# Antibody Fv replacements against the sulfur carrier protein TusA

Target, TusA from Enterobacterales: MILNLIGLRCPEPIMVIRKTIRNIKKNEKILVLSDDPATKRDIPNFCYFMEHQLLKHEITIKPYRFLLKKGL

Starting Fv: VH: QVQLVQSGAELKKPGSSVKVSCKASGYTFKTDDINWVKQAPGQGLEWIGRIDLELDSLHYNQDFKDKATLTVDKSTNTAYMELSSLRSEDTAVYYCARQEDDEITDWGQGTLVTVSS VL: DIQMTQSPSTLSASVGDRVTITCKASENVLYFLSWYQQKPGKAPKLLIYGAKNLHTGVPSRFSGSGSGTDFTLTISSLQPDDFATYYCGQTFLDPYTFGQGTKVEVK

The two are predicted to dock like this:
């Protein structure tokens, strides 16, 4: 599943990710695309505190790419 | 049991190239990144780059972008690093290392590349 | 590039000592910090990942702490097998970077 957040700015990217994750099954993967510099740290922190897996992150060049796997 | 087995030591002349192999056993290259790391004699660790097979991306340290070329042969479960235009400062041990879930976990035994005239 | 600075560069210790090694990042790397052990002629070996998580098979005398820019590796009671060089490394931002190393040697 690809979630395109390009153009969104804090706090919208995290709000959309939370909503999307509620509506998917455990162990499903989401590839998140973003370009807000805040997401470089906000998305990894969201995964850490909400106990979802951050499988990969690519934040050197825009768009940033985050591969998430829903935990609990 | 995950294991990365690298090709043997190489003695090379300046200006030549070398291709180091890294064969995985105990797992198949699918979603993991394969990293390459240089350690010059008596020195610390220097990251060269990685290949991500799941996101289909290549990442190079800018210092190695014109020196190293990273590839993977999925049919033989083997990663490769080619070093071009070898010079004496390229003399080092080169490691491949598996990255799983953003963590570098398993390292190959290392390949010594010696460049001398 | 994110610079990783270890302290001390060399440390003389005896079996049974508590050993503390610090690692400082020039930028916030969150929890993307690992500790590695390397013995002469051998590949690095993962000890700690995610700043504080003990890798499978690593003795419990090893522990990691910190987040952001300041990290610590602790060996609670040094054993003969622990004389080695230790590196921290960050995987938050390309290029991945390592500390310069801390050699733990026999007093």
């Amino acid at each position: 599943m690809i979630l395109n957040l390009i153009g969104l700015r804090c706090p919208e990217p995290i709000m959309v990710i939370r909503k999307t994750i509620r509506n998917i099954k455990k162990n499903e993967k989401i590839l998140v695309l973003s370009d807000d510099p805040a997401t470089k740290r906000d998305i990894p922190n969201f995964c850490y505190f909400m106990e979802h897996q951050l499988l990969k992150h690519e934040i050197t060049i825009k768009p940033y790419r985050f591969l998430l796997k829903k935990g609990l | 049991q995950v294991q990365l087995v690298q090709s043997g030591a190489e003695l090379k002349k300046p200006g030549s190239s070398v291709k180091v192999s890294c064969k995985a056993s105990g797992y198949t290259f699918k979603t993991d990144d394969i990293n390459w790391v240089k350690q010059a004699p008596g020195q610390g660790l220097e990251w060269i780059g990685r290949i991500d097979l799941e996101l289909d991306s290549l990442h190079y340290n800018q210092d190695f972008k014109d020196k190293a070329t990273l590839t993977v042969d999925k049919s033989t479960n083997t990663a490769y690093m080619e070093l071009s235009s070898l010079r004496s400062e390229d003399t080092a041990v080169y490691y491949c290392a598996r990255q799983e879930d953003d963590e570098i976990t398993d390292w190959g035994q290392g390949t010594l590349v010696t460049v001398s005239s | 590039d994110i610079q990783m600075t270890q302290s001390p560069s060399t440390l003389s210790a005896s079996v049974g000592d508590r050993v503390t090694i610090t690692c400082k990042a020039s930028e916030n790397v969150l929890y993307f910090l690992s500790w590695y052990q390397q013995k002469p002629g051998k590949a690095p070996k993962l000890l700690i990942y995610g700043a504080k998580n003990l890798h499978t098979g690593v003795p419990s005398r090893f522990s990691g702490s910190g987040s952001g820019t300041d990290f610590t590796l602790t060996i609670s009671s040094l054993q003969p097998d622990d004389f080695a060089t230790y590196y921290c490394g960050q995987t938050f931002l390309d290029p991945y970077t390592f500390g310069q190393g801390t050699k733990v040697e026999v007093k």

The starting Fv spans a strand and a helix of TusA. VH gathers around target Lys56 and Glu58, while VL covers helix residues Arg41, Pro44 and Tyr48 and reaches loop residues Ile59 and Thr60. Both chains meet His57. Binder residues are marked VH or VL and numbered sequentially along each chain, and unmarked residues belong to TusA.

All structures and binding effects here come from prediction, not from laboratory testing. Each trial modifies the current lead, initially the starting Fv, and is compared with it.

Trial 1. With VH p.Asp102Phe and VL p.Asn28Phe, computed binding goes down sharply. In the current lead, VH Asp102 rests against Lys56 and hydrogen-bonds to His57, and VL Asn28 touches Arg41 and makes a backbone hydrogen bond to it. The variant cannot be placed reliably, so its contacts are unknown. Bulky rings may fit poorly at one or both of these polar positions.

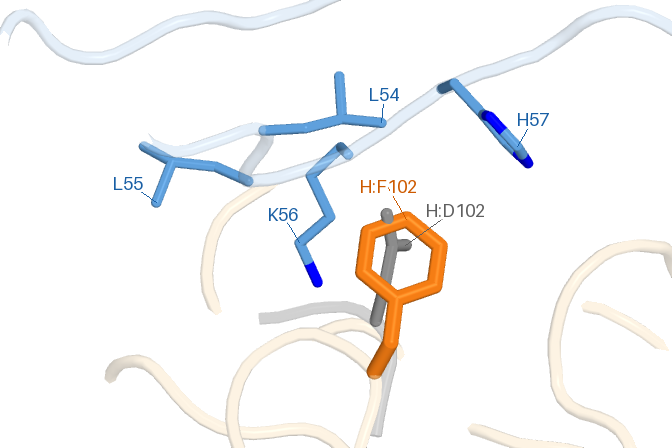
VH p.Asp102Phe near Lys56 and His57, with the old side chain gray, the new one orange and target residues blue. In every panel, a dashed line is a polar contact in that particular model; the text follows the consensus of the predictions, so the two can differ.

Trial 2. VH p.Leu55Val with VL p.Asn28Ser gives a poorer predicted binder. VH Leu55 lies against Lys56 and Glu58 with a backbone hydrogen bond to Arg65, whereas valine keeps no lasting contact. VL Ser28 likewise lets go of Arg41, and VH Glu54 loses its salt bridge to Lys29. The shorter side chains probably lack reach, and a new VH Arg50 salt bridge to Glu58 does not compensate.

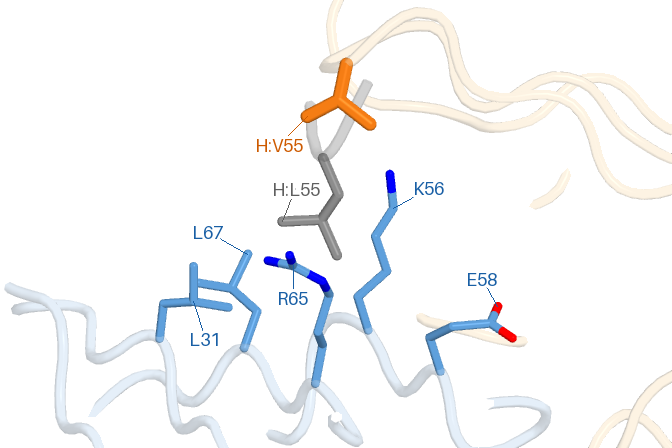
VH p.Leu55Val with Lys56, Glu58 and Arg65.

Trial 3. VL p.Glu27Lys and VL p.Asp94Asn leave the score essentially unchanged. VL Glu27 only grazes Arg41, so lysine has little to forfeit. VL Asn94 loses the aspartate's hydrogen bond to Thr60, and at Glu58 a salt bridge from VH Arg50 appears as the bond from VH Ser57 goes. These shifts may cancel, and neither replacement is kept.

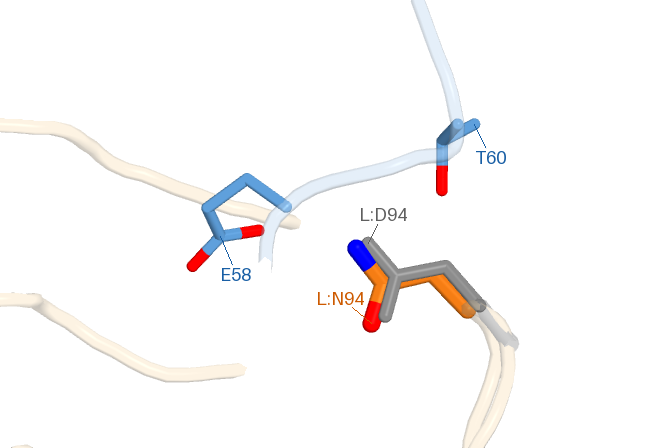
VL p.Asp94Asn beside Glu58 and Thr60.

Trial 4. The pair VH p.Asp33Lys and VH p.Leu55Ile is far inferior by the score. No dependable complex emerges. VH Asp33 forms a salt bridge with Lys56 in the current lead, so repulsion between two lysines is a plausible cause. The isoleucine could also disturb the packing of VH Leu55 against Lys56 and Glu58.

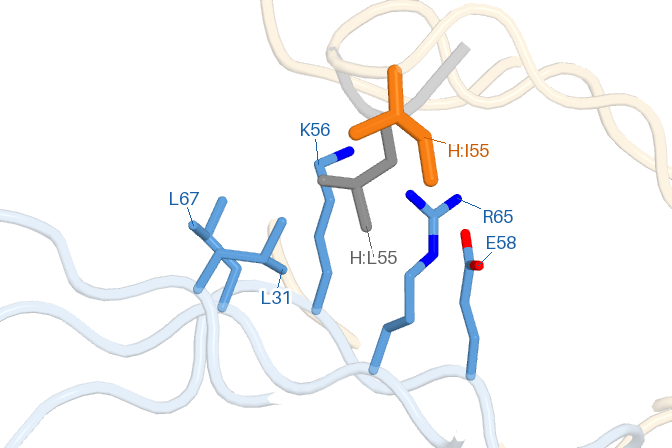
VH p.Leu55Ile laid onto the current lead's pose, with Leu31, Lys56, Glu58 and Arg65.

Trial 5. After VH p.Asp33Glu and VL p.Tyr31Phe, computed binding holds about level. VH Glu33 touches Lys56 without the former salt bridge, but VH Glu54 now supplies one, which may cushion the loss. VL Phe31 still meets Tyr48, although it leaves Pro44 and has no hydroxyl to bond to that residue's backbone. The current lead stays.

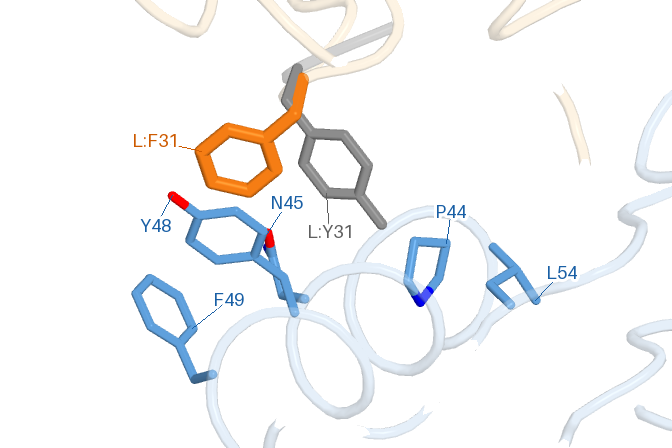
VL p.Tyr31Phe near Pro44 and Tyr48.

Trial 6. VH p.Ser57Tyr plus VL p.Leu93Asn is about as likely to bind as the current lead, by the model. VH Tyr57 trades the serine's hydrogen bond to Glu58 for contact with Ile61. VL Asn93 stays against Ile59 and adds a hydrogen bond to Thr60. Lost links from VH Glu54 to Lys29 and VH Leu55 to Arg65 may offset the gains, and the pair is dropped.

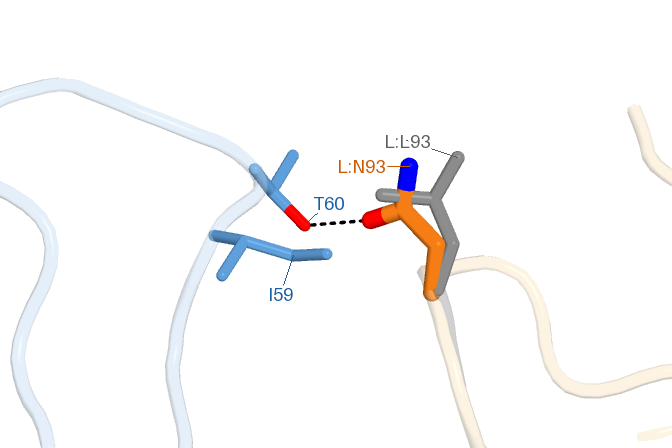
VL p.Leu93Asn beside Ile59 and Thr60.

Trial 7. With VH p.Asp52Asn and VH p.Asp101Tyr, the modelled interface deteriorates. VH Asp52 packs against Lys56 and pairs with its charge, but also sits near the like-charged Glu58. Asparagine hydrogen-bonds to Glu58 and leaves Lys56, as does VH Glu54. VH Tyr101 rests on Leu55, which the aspartate only brushes. Reduced packing around Lys56 may outweigh these gains.

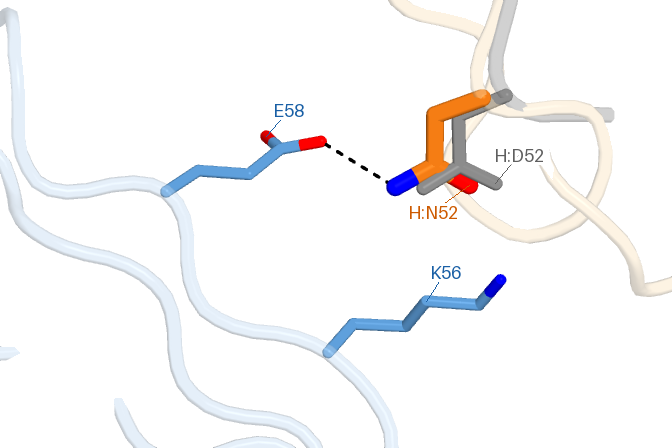
VH p.Asp52Asn with Lys56 and Glu58.

Trial 8. VH p.Asp102Thr with VL p.Asn53Lys yields a better predicted binder, which becomes the current lead. VH Thr102 gives up the aspartate's Lys56 contact and His57 hydrogen bond, settling against Leu54 and His57 instead. Its neighbour VH Asp101 now bonds to Gln53 and touches Leu55, though VH Leu55 loses its Arg65 bond. A small, uncharged side chain may suit this partly nonpolar patch. VL position 53 has no lasting contact either way, but an indirect contribution remains possible.

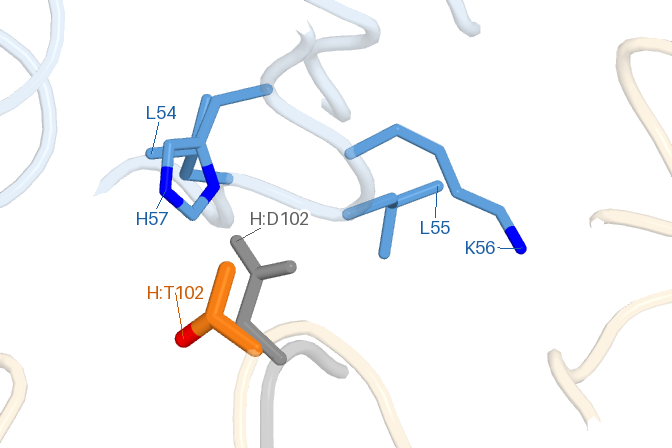
VH p.Asp102Thr near Leu54, Lys56 and His57.

Trial 9. On adding VH p.Thr31Asp and VH p.Asp52Val, computed binding goes up, and both are carried forward. VH Asp31 keeps the backbone hydrogen bond to Lys56 and brings a negative charge nearby. VH Val52 sacrifices a salt bridge but removes the like charge beside Glu58 and, unlike asparagine, stays against Lys56. VH Asp33 now packs there too, and VH Leu55 regains its Arg65 bond. Lysine's long hydrocarbon stem may favor a compact nonpolar neighbour, though the two replacements cannot be credited separately.

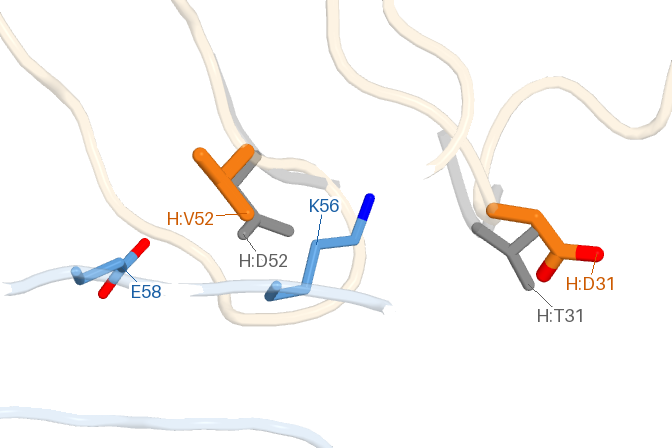
VH p.Asp52Val and VH p.Thr31Asp with Lys56 and Glu58.

Trial 10. VH p.Asp33Ser and VL p.Phe92Met make the Fv much less likely to bind, by the model. VH Ser33 hardly reaches Lys56, losing both packing and the salt bridge, which passes to VH Glu54. VL Met92 keeps the backbone bond to His57 but none of the ring's contacts with Lys40, Arg41 and Ile59. Since a similar transfer of the bridge is tolerated in trial 5, lost packing may be the greater cost.

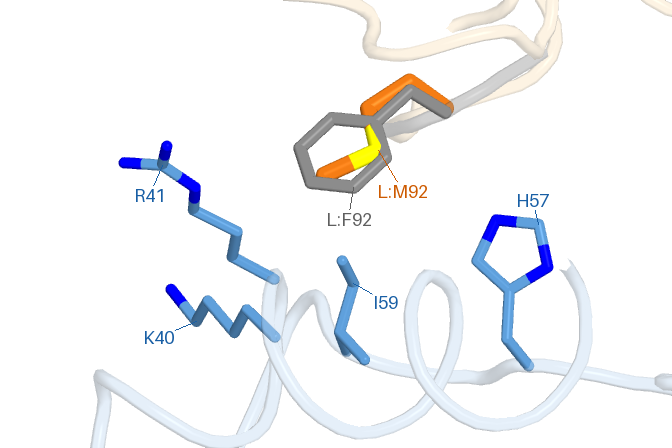
VL p.Phe92Met among Lys40, Arg41, His57 and Ile59.

Trial 11. The variant with VH p.Asp101Lys and VL p.Phe32Leu is superior by the score and takes over as the current lead. VH Lys101 stays on Leu55 but loses the aspartate's hydrogen bond and packing with Gln53. VL Leu32 merely skims His57, where phenylalanine lies against Pro44, Leu54 and His57. The contacts do not explain the gain.

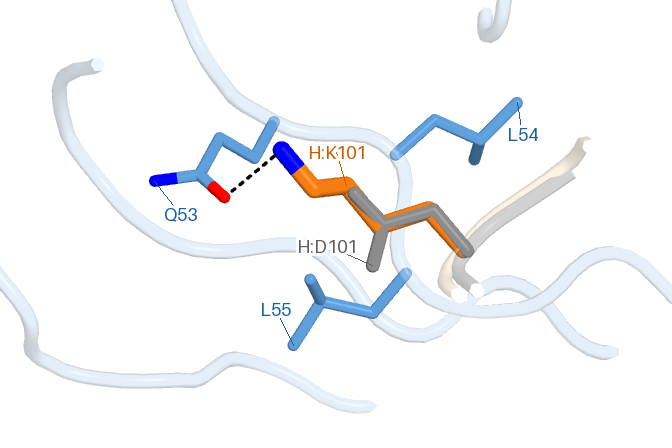
VH p.Asp101Lys beside Gln53 and Leu55.

Trial 12. With VH p.Asp32Trp and VH p.Leu55Val, the modelled interface deteriorates severely. VH Trp32, like the aspartate, only skirts the target. VH Val55 loses the leucine's packing on Lys56 and Arg65 and its backbone bond to Arg65. VH Glu54 also parts from Lys29 and Leu67, and VH Ser57 loses its Glu58 bond. As in trial 2, valine may be too short to hold this loop in place.

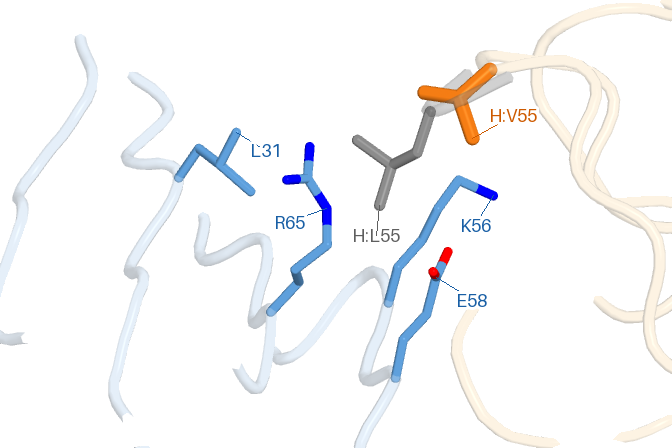
VH p.Leu55Val with Leu31, Lys56, Glu58 and Arg65.

Trial 13. VH p.Asp31Ser together with VH p.Asp32Tyr is inferior by the score. VH Ser31 preserves the backbone bond to Lys56, and VH Tyr32 stays as marginal as the aspartate, so direct contacts offer no explanation. Removing two negative charges near Lys56 may weaken longer-range attraction.

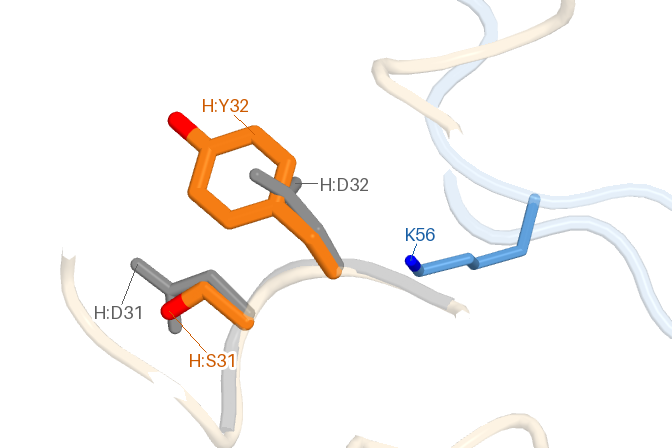
VH p.Asp31Ser and VH p.Asp32Tyr near Lys56.

Trial 14. Under VL p.Asn28Tyr and VL p.Lys52Glu, computed binding goes down. VL Tyr28 touches Arg41 but lacks the asparagine's backbone bond, while VL Phe92 leaves Arg41 and VL Leu30 leaves Asn45. VL Glu52 hydrogen-bonds to Tyr48, where the lysine by now has no lasting contact. The larger ring may unsettle packing along the helix, though the charge reversal could also matter.

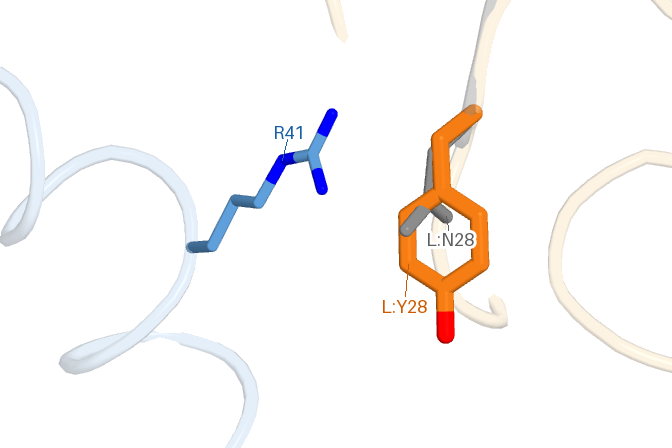
VL p.Asn28Tyr beside Arg41.

Trial 15. VH p.Lys101Asn with VL p.Phe92Tyr gives a comparable predicted binder, and the current lead stands. VH Asn101 exchanges Leu55 contact for a hydrogen bond to Gln53. VL Tyr92 retains Lys40, Ile59 and the His57 backbone bond, and adds a bond to the Lys40 backbone. However, it and VL Asn28 both leave Arg41, and VL Leu30 leaves Asn45, so the trade appears even.

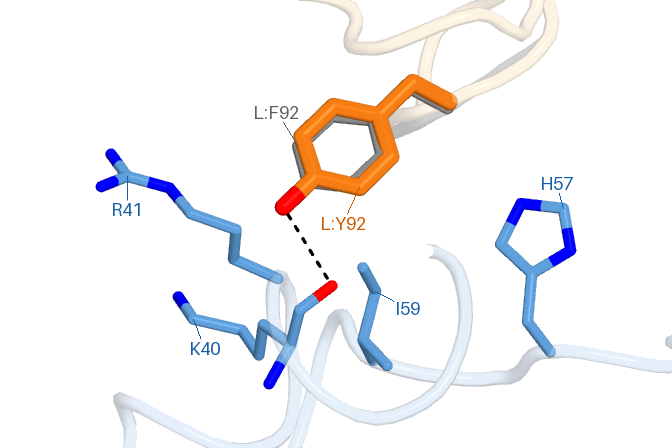
VL p.Phe92Tyr among Lys40, Arg41, His57 and Ile59.

Trial 16. Carrying VH p.Leu55Ile and VH p.Ser57Gly, the Fv is less likely to bind, by the model. VH Ile55 keeps the leucine's contacts and adds Leu31 and Glu58. VH Gly57 loses the serine's hydrogen bond to Glu58. That bond also disappears without a net penalty in trials 3 and 6, where VH Arg50 pairs with Glu58. Here no such pairing arises, and glycine may also loosen the loop.

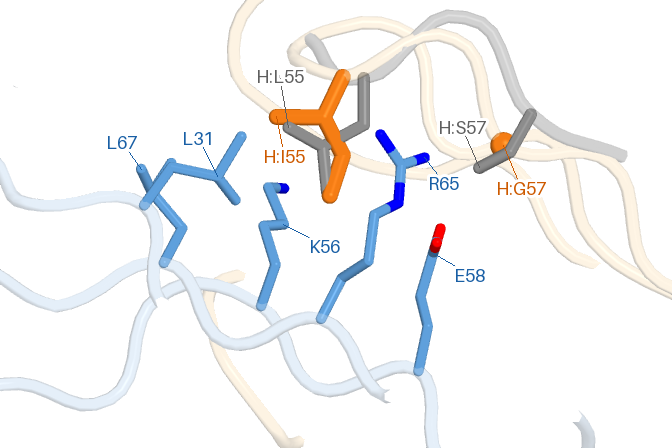
VH p.Leu55Ile and VH p.Ser57Gly with Leu31, Lys56, Glu58 and Arg65.

Trial 17. VH p.Val52Phe and VL p.Asp94Asn produce a far poorer predicted binder. VH Phe52 lies on Glu58 instead of Lys56, and VH Glu54 and VH Leu55 lose their packing on Lys56 too. VL Asn94 again forfeits the Thr60 bond. Because it is tolerated in trial 3, crowding by the phenylalanine is the likelier cause.

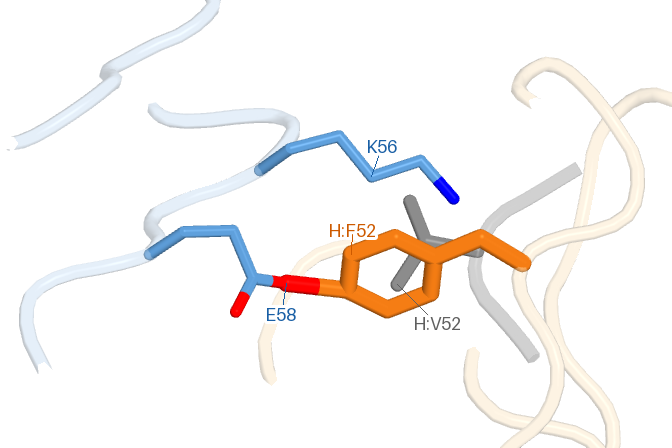
VH p.Val52Phe with Lys56 and Glu58.

Trial 18. With VH p.Ile34Val and VL p.Phe92Tyr, the modelled interface is about equally good, and neither is kept. VH position 34 has no lasting target contact before or after. VL Tyr92 repeats the exchange of trial 15, gaining the Lys40 backbone bond as it and VL Asn28 leave Arg41. Either aromatic ring therefore seems acceptable here.

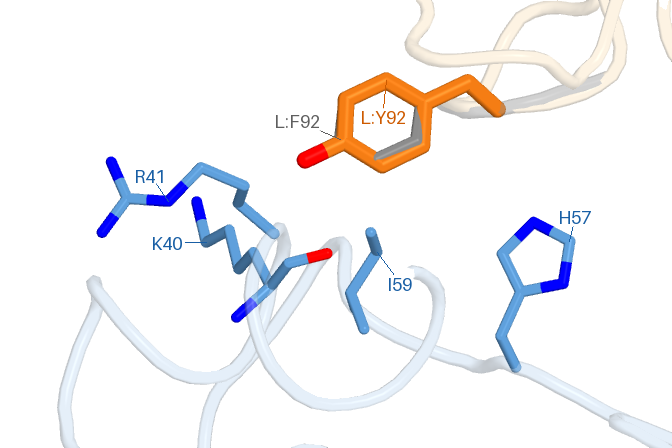
VL p.Phe92Tyr with Lys40, Arg41, His57 and Ile59.

The best design overall comes from trial 11. It carries VH p.Thr31Asp, VH p.Asp52Val, VH p.Asp101Lys, VH p.Asp102Thr, VL p.Phe32Leu and VL p.Asn53Lys. It is a far better predicted binder than the starting Fv, and its interface is modelled with confidence.

Final Fv: VH: QVQLVQSGAELKKPGSSVKVSCKASGYTFKDDDINWVKQAPGQGLEWIGRIVLELDSLHYNQDFKDKATLTVDKSTNTAYMELSSLRSEDTAVYYCARQEKTEITDWGQGTLVTVSS VL: DIQMTQSPSTLSASVGDRVTITCKASENVLYLLSWYQQKPGKAPKLLIYGAKKLHTGVPSRFSGSGSGTDFTLTISSLQPDDFATYYCGQTFLDPYTFGQGTKVEVK

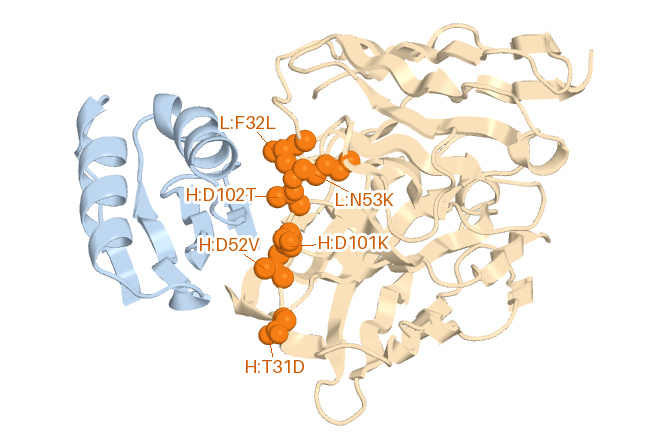
The final complex, with TusA pale blue, the Fv pale orange and side chains that differ from the start as orange spheres.

The predictions favor a binder that surrounds Lys56 with both negative charge and close packing. That means acidic residues at VH 31 to 33, a compact valine at VH 52, leucine at VH 55 reaching Arg65, and VH Glu54 pairing with Lys29. Glu58 takes hydrogen bonds from VH Ser57 and VH His59, and the Leu54 and His57 patch appears to suit a small threonine at VH 102. In VL, the predictions favor an aromatic ring at 92 against Lys40 and Ile59, with VL Asn28, VL Leu30 and VL Tyr31 along the helix. VL Thr91 and VL Phe92 also make backbone bonds to His57.

Because replacements come in pairs, individual effects remain inferences. The predictions argue against lysine or serine at VH 33, valine at VH 55, glycine at VH 57, methionine at VL 92, and bulky rings at VH 32, VH 52, VH 102 or VL 28. Extra contacts alone do not reliably raise predicted binding, and variants that lose packing around Lys56 generally fare poorly.